A binder to this site on a four-helix bundle copper-binding protein from Sphingobacterium had to cover a largely polar surface. Helices bearing carboxylates, lysines and an arginine flanked a short loop of glycine and histidine, with little exposed hydrophobic area. Burying such groups costs them their water, a loss that an interface has to repay. All structures and binding outcomes described here were calculated, and none came from experiment.

Target sequence: MAYDELVKRCIDLCQQCETACLTCADACLNEKDIDMLRDCIKTDLECAEICGVTARILALNGDFQKDIVRLCQQLCEACAEECEKHAGHGMEHCEACAKACRACAEACKKLVA

Starting antibody Fv: VH: QVQLQQSRAELARPGASVKMSCKASGYTSTNSIIQWVKQRPGQALEWIGYINIKTGYTKNNQKFKDKATLTADKSSSTAYMQLSSLTSDDSAVYYCARYADDREYWGQGTTLTVSS VL: DIVLTQSPAILSVTPGDSVSLSCRASQSIEFFLHWYQQRSHESPRLLITYTTTLLSGIPSRFSGNGSGTDFTLNINSVETEDFGMYFCQQNYSSNRTFGGGTKLEIK

The prefixes H: and L: mark the binder's heavy and light chains, and residues without a prefix belong to the target. Numbering runs sequentially along each chain. Each variant was made from, and compared with, the best design so far, called the template.

In the starting model, the heavy chain met the target around Glu84, Glu92 and Glu95, while the light chain lay over Met36, Lys85 and His86. Both reached the loop formed by Gly88, His89 and Gly90.

## Variant 1: H:S29K

H:S29K came out behind in the prediction. H:Ser29, in CDR-H1, had no consistent contact with the target, yet with lysine there the complex could not be modelled with confidence. No lost contact explained the result, and the serine stayed.

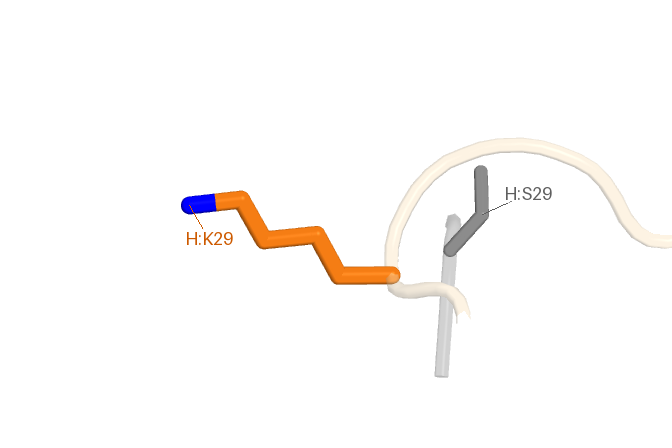
H:S29K is shown with no target residue near enough to draw; in the close-ups, old side chains are gray, new ones orange and target residues blue. Each close-up shows one of several predicted models, with close polar atoms joined by dashes; only those that persist from model to model count as bonds in the text.

## Variant 2: H:Y57P, H:Y99H and L:F32M

With H:Y57P, H:Y99H and L:F32M together, predicted affinity was probably lower. In the template, H:Tyr57 of CDR-H2 hydrogen-bonded to Glu84 and lay against Glu95 and Lys99. H:Tyr99 of CDR-H3 rested on His89, and L:Phe32 of CDR-L1 covered Lys85 and His86.

The variant had no reliable pose. Replacing these broad rings plausibly reduced surface contact, and proline could also have strained its loop, but no single change could be blamed. None was kept.

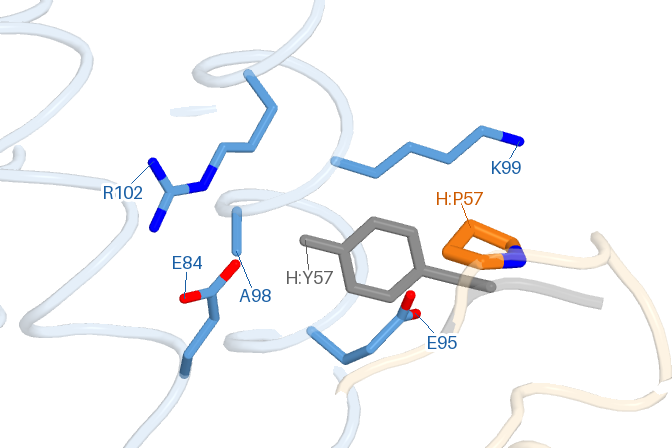
H:Y57P is shown with target residues Glu84, Glu95, Ala98, Lys99 and Arg102.

## Variant 3: L:Y50V

L:Y50V was predicted to be damaging. The CDR-L2 tyrosine had packed against Met36 and His86 and formed a hydrogen bond with the histidine. Valine left the binding geometry uncertain. Being short and branched, it probably could not span the methionine and histidine as the ring had, and the template was retained.

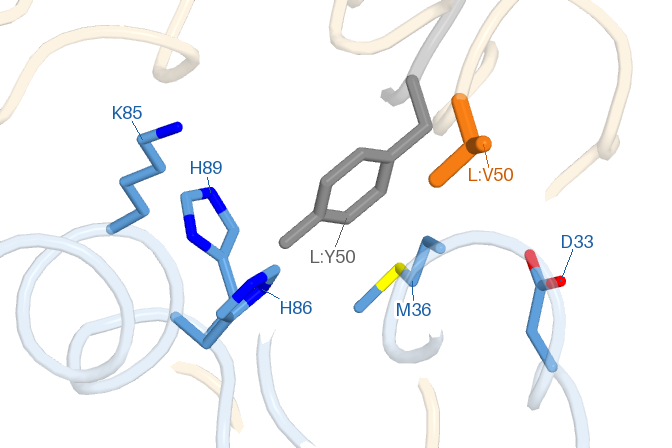
L:Y50V is shown with target residues Asp33, Met36, Lys85, His86 and His89.

## Variant 4: H:Y50V

The modelled interaction got weaker with H:Y50V. H:Tyr50, in CDR-H2, had sat against Ala87, just before the target's loop, and the valine variant could not be placed dependably. Alanine projects very little, so the binder likely had to supply the reach at this spot. The tyrosine stayed.

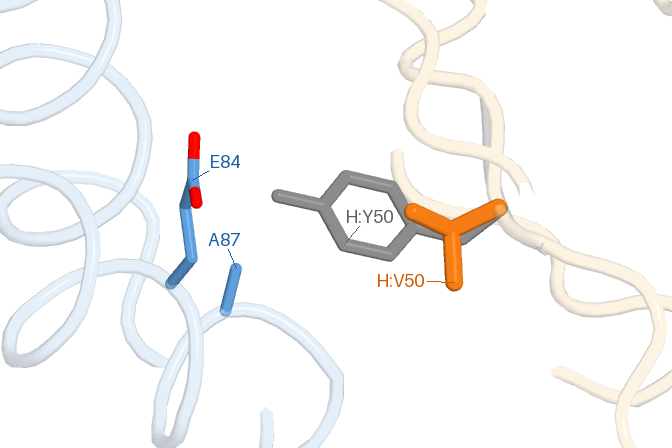
H:Y50V is overlaid on the template's pose, beside target residues Glu84 and Ala87.

## Variant 5: H:T30H and H:Y57K

Predicted affinity decreased when H:T30H was combined with H:Y57K. H:Thr30 in CDR-H1 had only grazed Glu92, whereas H:Tyr57 had bonded to Glu84 and packed along Glu95 and Lys99. No trustworthy pose emerged.

Lysine might seem suited to the glutamates, but it would also have approached Lys99 and Arg102, without a flat ring to lay against the helix. That was a possible cause, although the changes were not separated. Both were dropped.

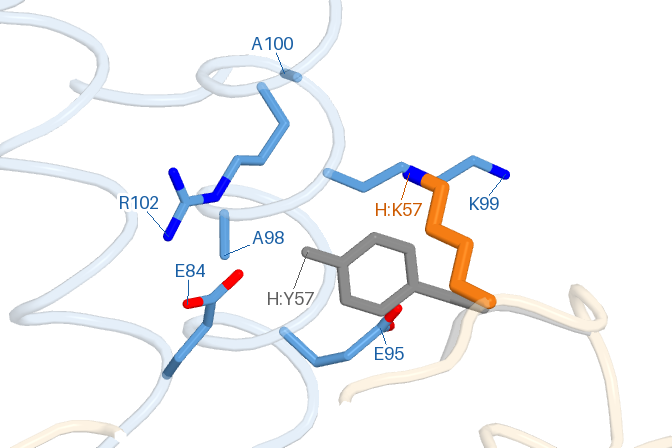
H:Y57K is overlaid on the template's pose, among target residues including Glu84, Glu95, Lys99 and Arg102.

## Variant 6: L:S94D

Predicted affinity was lower for L:S94D. The CDR-L3 serine had made only slight contact with Glu81, and the aspartate variant did not settle into a credible pose. A new carboxylate near Glu81 and Glu84 would be expected to repel them, which may explain why so small a substitution mattered. Serine was retained.

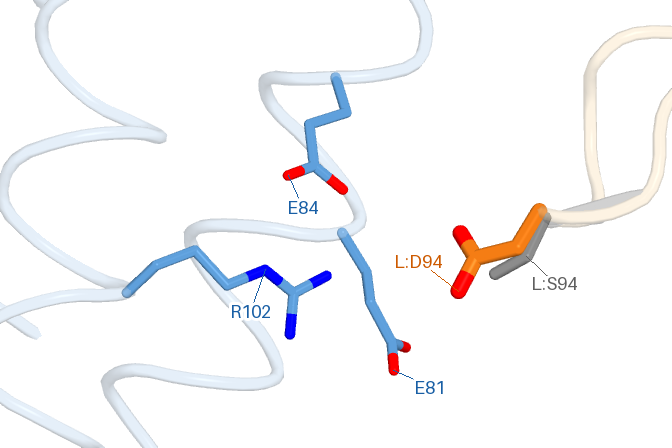
L:S94D is overlaid on the template's pose, near target residues Glu81, Glu84 and Arg102.

## Variant 7: H:Q35L and L:Y50Q

The pair H:Q35L and L:Y50Q came out behind in the prediction. H:Gln35, at the end of CDR-H1, had brushed Gly88, while L:Tyr50 had engaged Met36 and His86. The variant's placement was unresolved.

Leucine could not hydrogen-bond to the loop's exposed backbone, and glutamine offered less packing surface than tyrosine. The second point agreed with the valine result at L:50, but either change could have contributed. Neither was kept.

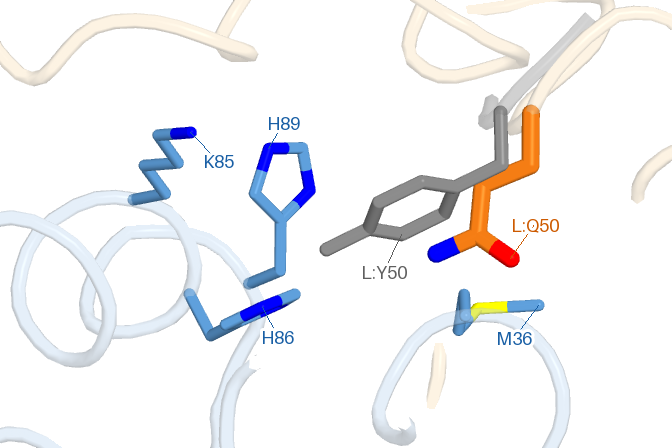
L:Y50Q is overlaid on the template's pose, with target residues Met36, Lys85, His86 and His89.

## Variant 8: H:Y50K and H:T55R

Together, H:Y50K and H:T55R were predicted to be damaging. These CDR-H2 changes replaced the ring against Ala87 and a threonine on the fringe of Glu95 and Lys99, and the resulting pose was unreliable. Lysine may have put a charge where a ring fitted better, and arginine may have been repelled by Lys99. Their effects could not be told apart, and the template stood.

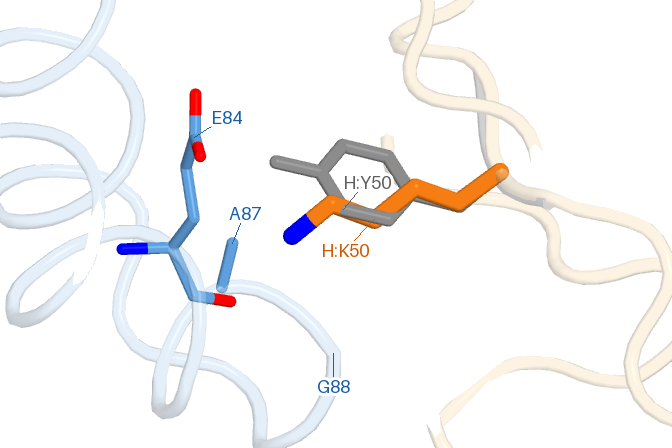
H:Y50K is overlaid on the template's pose, with target residues Glu84, Ala87 and Gly88.

## Variant 9: H:Y99W, L:Y50P and L:Y92R

Combining H:Y99W, L:Y50P and L:Y92R made the modelled interaction weaker. H:Tyr99 had contacted His89, L:Tyr50 had covered Met36 and His86, and L:Tyr92 in CDR-L3 had used its backbone to hydrogen-bond with Lys85.

No dependable complex was obtained. Tryptophan might have crowded the loop, proline removed the L:50 ring, and arginine brought positive charge toward Lys85. Any of these could have been responsible, and all were discarded.

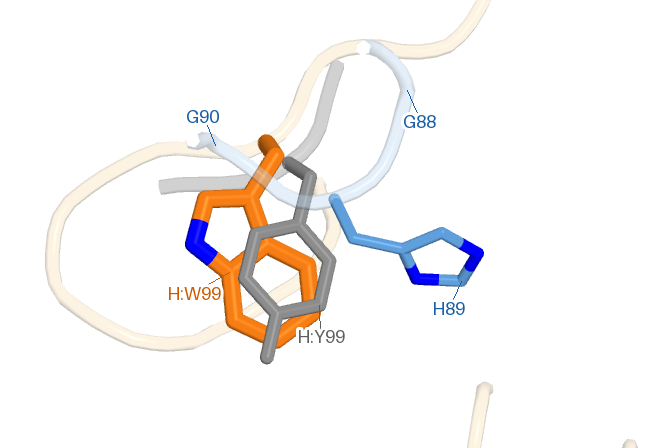
H:Y99W is overlaid on the template's pose, against target residues Gly88, His89 and Gly90.

## Variant 10: H:T30R and L:R96Y

Predicted affinity increased with H:T30R and L:R96Y. Arginine at H:30 stayed at the margin of Glu92, as threonine had. In CDR-L3, L:Arg96 had hydrogen-bonded to the backbone of Glu84. Tyrosine bonded to the backbone of Glu84, Lys85 and Gly88, and packed against Lys85, Gly88 and His89.

Nearby, H:Gln35 and H:Tyr50 closed onto Gly88, and H:Tyr50 gained a hydrogen bond to the Glu84 backbone. The bonds from L:Tyr50 to His86 and from L:Asn91 to His89 were lost.

The end of a helix exposes backbone groups, and glycine leaves room for a ring to approach, which suggested why tyrosine suited this spot. The contacts pointed to L:96, although it was not changed alone. Both changes entered the template.

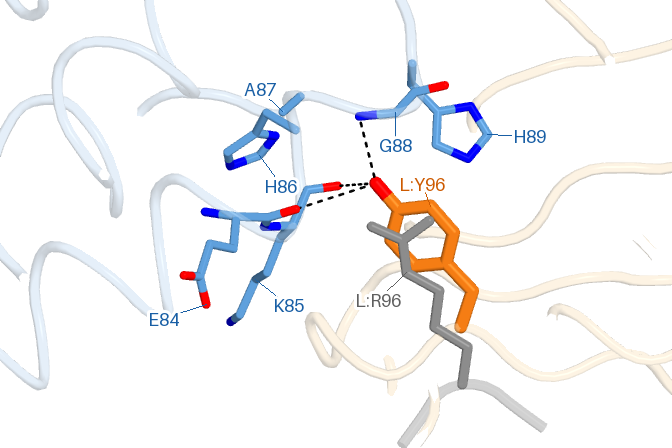
L:R96Y is shown with the target stretch from Glu84 to His89.

## Variant 11: L:S93R and L:Y96F

L:S93R with L:Y96F gave a lower predicted affinity. In CDR-L3, L:Ser93 had been marginally close to Glu81 and Lys85, and arginine only skimmed Glu81, forming no salt bridge. Phenylalanine at L:96 lost the tyrosine's backbone hydrogen bonds and its packing, leaving faint contact with Glu84 and Lys85.

H:Gln35 and H:Tyr50 also came away from Gly88. L:Phe32 shifted from Met36 to Lys85, and L:Tyr50 re-engaged His86. The pattern suggested that the hydroxyl had held the L:96 ring against the loop, although the arginine might have shared the blame. Neither change was adopted.

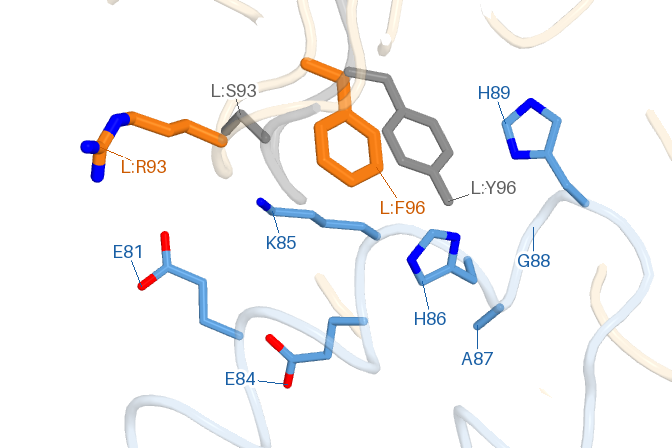
L:Y96F and L:S93R are shown with target residues Glu81 and Glu84 through His89.

## Variant 12: L:F31L

L:F31L was predicted to be tolerated, with essentially no change. The CDR-L1 phenylalanine had packed against Asp35 and Met36, and leucine kept only the methionine contact. Elsewhere, H:Tyr57 gained packing on Glu84, and H:Asp102 formed a salt bridge with Lys32. An aliphatic side chain apparently served Met36 adequately, though those other gains may have offset a loss. The template kept phenylalanine.

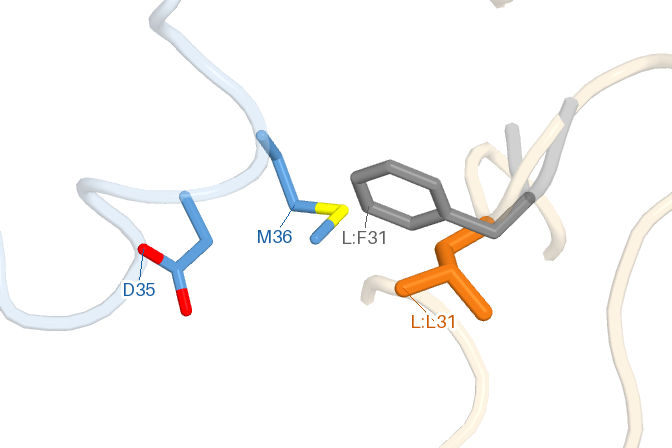
L:F31L is shown with target residues Asp35 and Met36.

## Variant 13: L:E30K

The single change L:E30K came out ahead in the prediction. L:Glu30, in CDR-L1, had sat close to the like charge of Asp39, and lysine formed a salt bridge with that aspartate instead. L:Tyr50 also regained its hydrogen bond to His86 and packed against His89. Turning a repulsion into an attraction was the most direct explanation, and the lysine was carried forward.

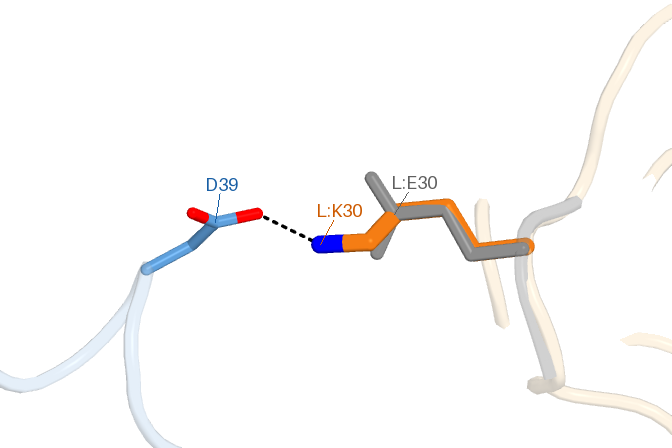
L:E30K is shown with target residue Asp39.

## Variant 14: L:F31Y

With L:F31Y, predicted affinity decreased. Tyrosine preserved the phenylalanine's packing on Asp35 and Met36 and added hydrogen bonds to their backbone, so the contacts alone did not explain the outcome. Perhaps the bonds failed to repay the cost of stripping water from the hydroxyl. That would fit the tolerance of nonpolar leucine here. Phenylalanine remained.

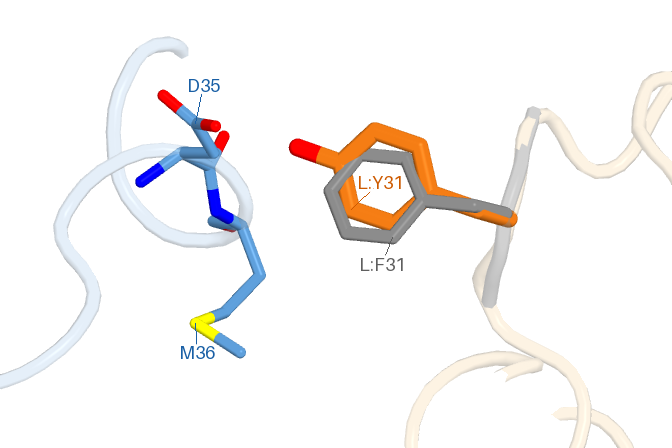
L:F31Y is shown with target residues Asp35 and Met36.

## Variant 15: H:S29K, H:T55N and H:E104L

The combination of H:S29K, H:T55N and H:E104L was predicted to be advantageous. H:Thr55 had made only glancing contact with Glu95 and Lys99, whereas asparagine hydrogen-bonded to Glu95. H:Lys29, like the serine before it, had no lasting target contact. In CDR-H3, H:Glu104 had just reached Gly88, and leucine had no consistent partner.

H:Ser32 gained a hydrogen bond to Glu92, and H:Tyr57 extended its packing to Arg102. L:Tyr50 lost its bond to His86 and its packing on His89.

A neutral amide could plausibly serve Glu95 without repelling Lys99, and removing H:Glu104 may have suited this carboxylate-rich site, but neither was isolated. H:S29K had come out behind on its own in the starting design, so its presence here was no evidence of benefit. All three changes joined the template.

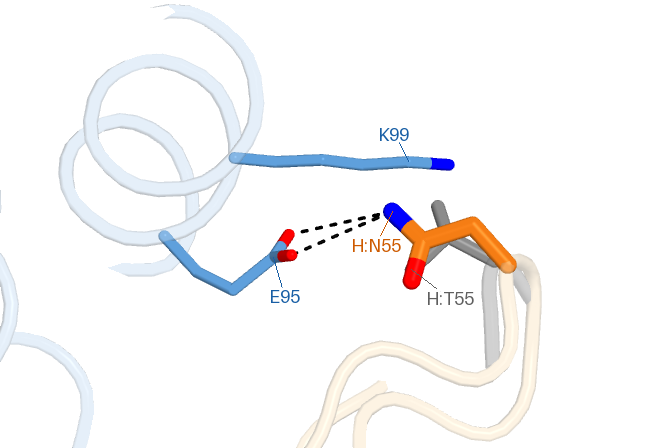
H:T55N is shown with target residues Glu95 and Lys99.

## Variant 16: L:S94Y

The modelled interaction got much weaker with L:S94Y. In this template, L:Ser94 hydrogen-bonded to Glu81 through both backbone and side chain, and nestled against Glu84 and Lys85. Tyrosine retained only packing on Glu84.

H:Tyr50 lost contact with Gly88, H:Tyr57 with Ala98, and L:Phe32 with Met36, while H:Asn55 gained contact with Lys99 and L:Tyr50 returned to His86. The ring was probably too large for the serine's niche and shifted the wider interface. Serine was kept.

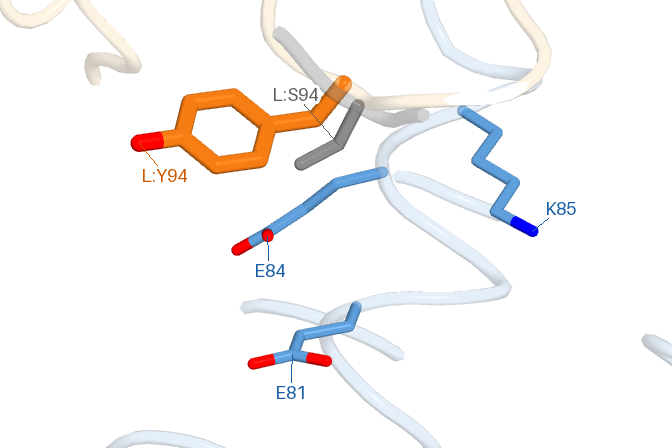
L:S94Y is shown with target residues Glu81, Glu84 and Lys85.

## The best design and what the site favored

Variant 15 was the best design overall, with a confidently modelled interface and a far higher predicted affinity than the start. It carried H:S29K, H:T30R, H:T55N, H:E104L, L:E30K and L:R96Y.

Final Fv: VH: QVQLQQSRAELARPGASVKMSCKASGYTKRNSIIQWVKQRPGQALEWIGYINIKNGYTKNNQKFKDKATLTADKSSSTAYMQLSSLTSDDSAVYYCARYADDRLYWGQGTTLTVSS VL: DIVLTQSPAILSVTPGDSVSLSCRASQSIKFFLHWYQQRSHESPRLLITYTTTLLSGIPSRFSGNGSGTDFTLNINSVETEDFGMYFCQQNYSSNYTFGGGTKLEIK

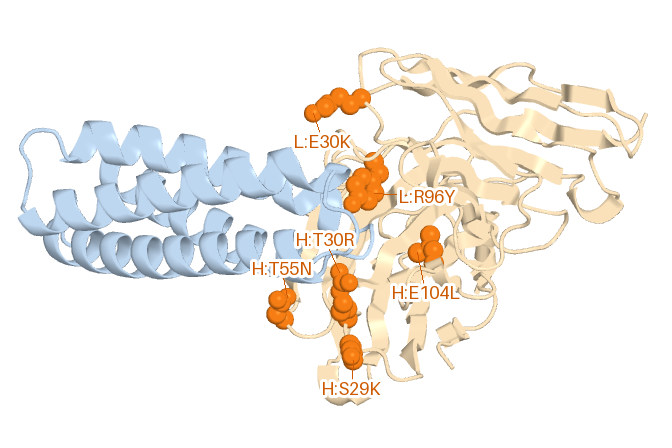
The final complex is shown with the target pale blue, the binder pale orange and the side chains that differ from the start as orange spheres.

The predictions favored a close fit around Glu84 to Gly90, using side chains that could both pack and hydrogen-bond. Tyrosines at L:96 and H:50 did this, helped by H:Gln35 at the Gly88 backbone and by H:Tyr99, L:Gln89 and L:Asn91 at His89. H:Tyr57 spanned the adjacent helical faces from Glu84 to Arg102.

Around the acidic residues, the models favored lysine at L:30 opposite Asp39 and a small, neutral serine at L:94 beside Glu81. Asparagines at H:52 and H:55 bonded to Glu95, H:Asn31 and H:Ser32 held Glu92, and H:Lys59 paired with Glu84. Met36 was best served by phenylalanine or leucine at L:31, alongside the rings of L:Phe32 and L:Tyr50. The L:Tyr50 bond to His86 came and went without tracking the outcomes.

The predictions argued against acidic residues facing Asp39 or Glu81, bulk at L:94, a hydroxyl on the L:31 ring, and loss of the tyrosine at either position 50. Removing the L:96 hydroxyl or replacing H:Tyr57 also looked unfavorable, though only in combination with other changes. Added positive charge was clearly favored only where it found a carboxylate partner.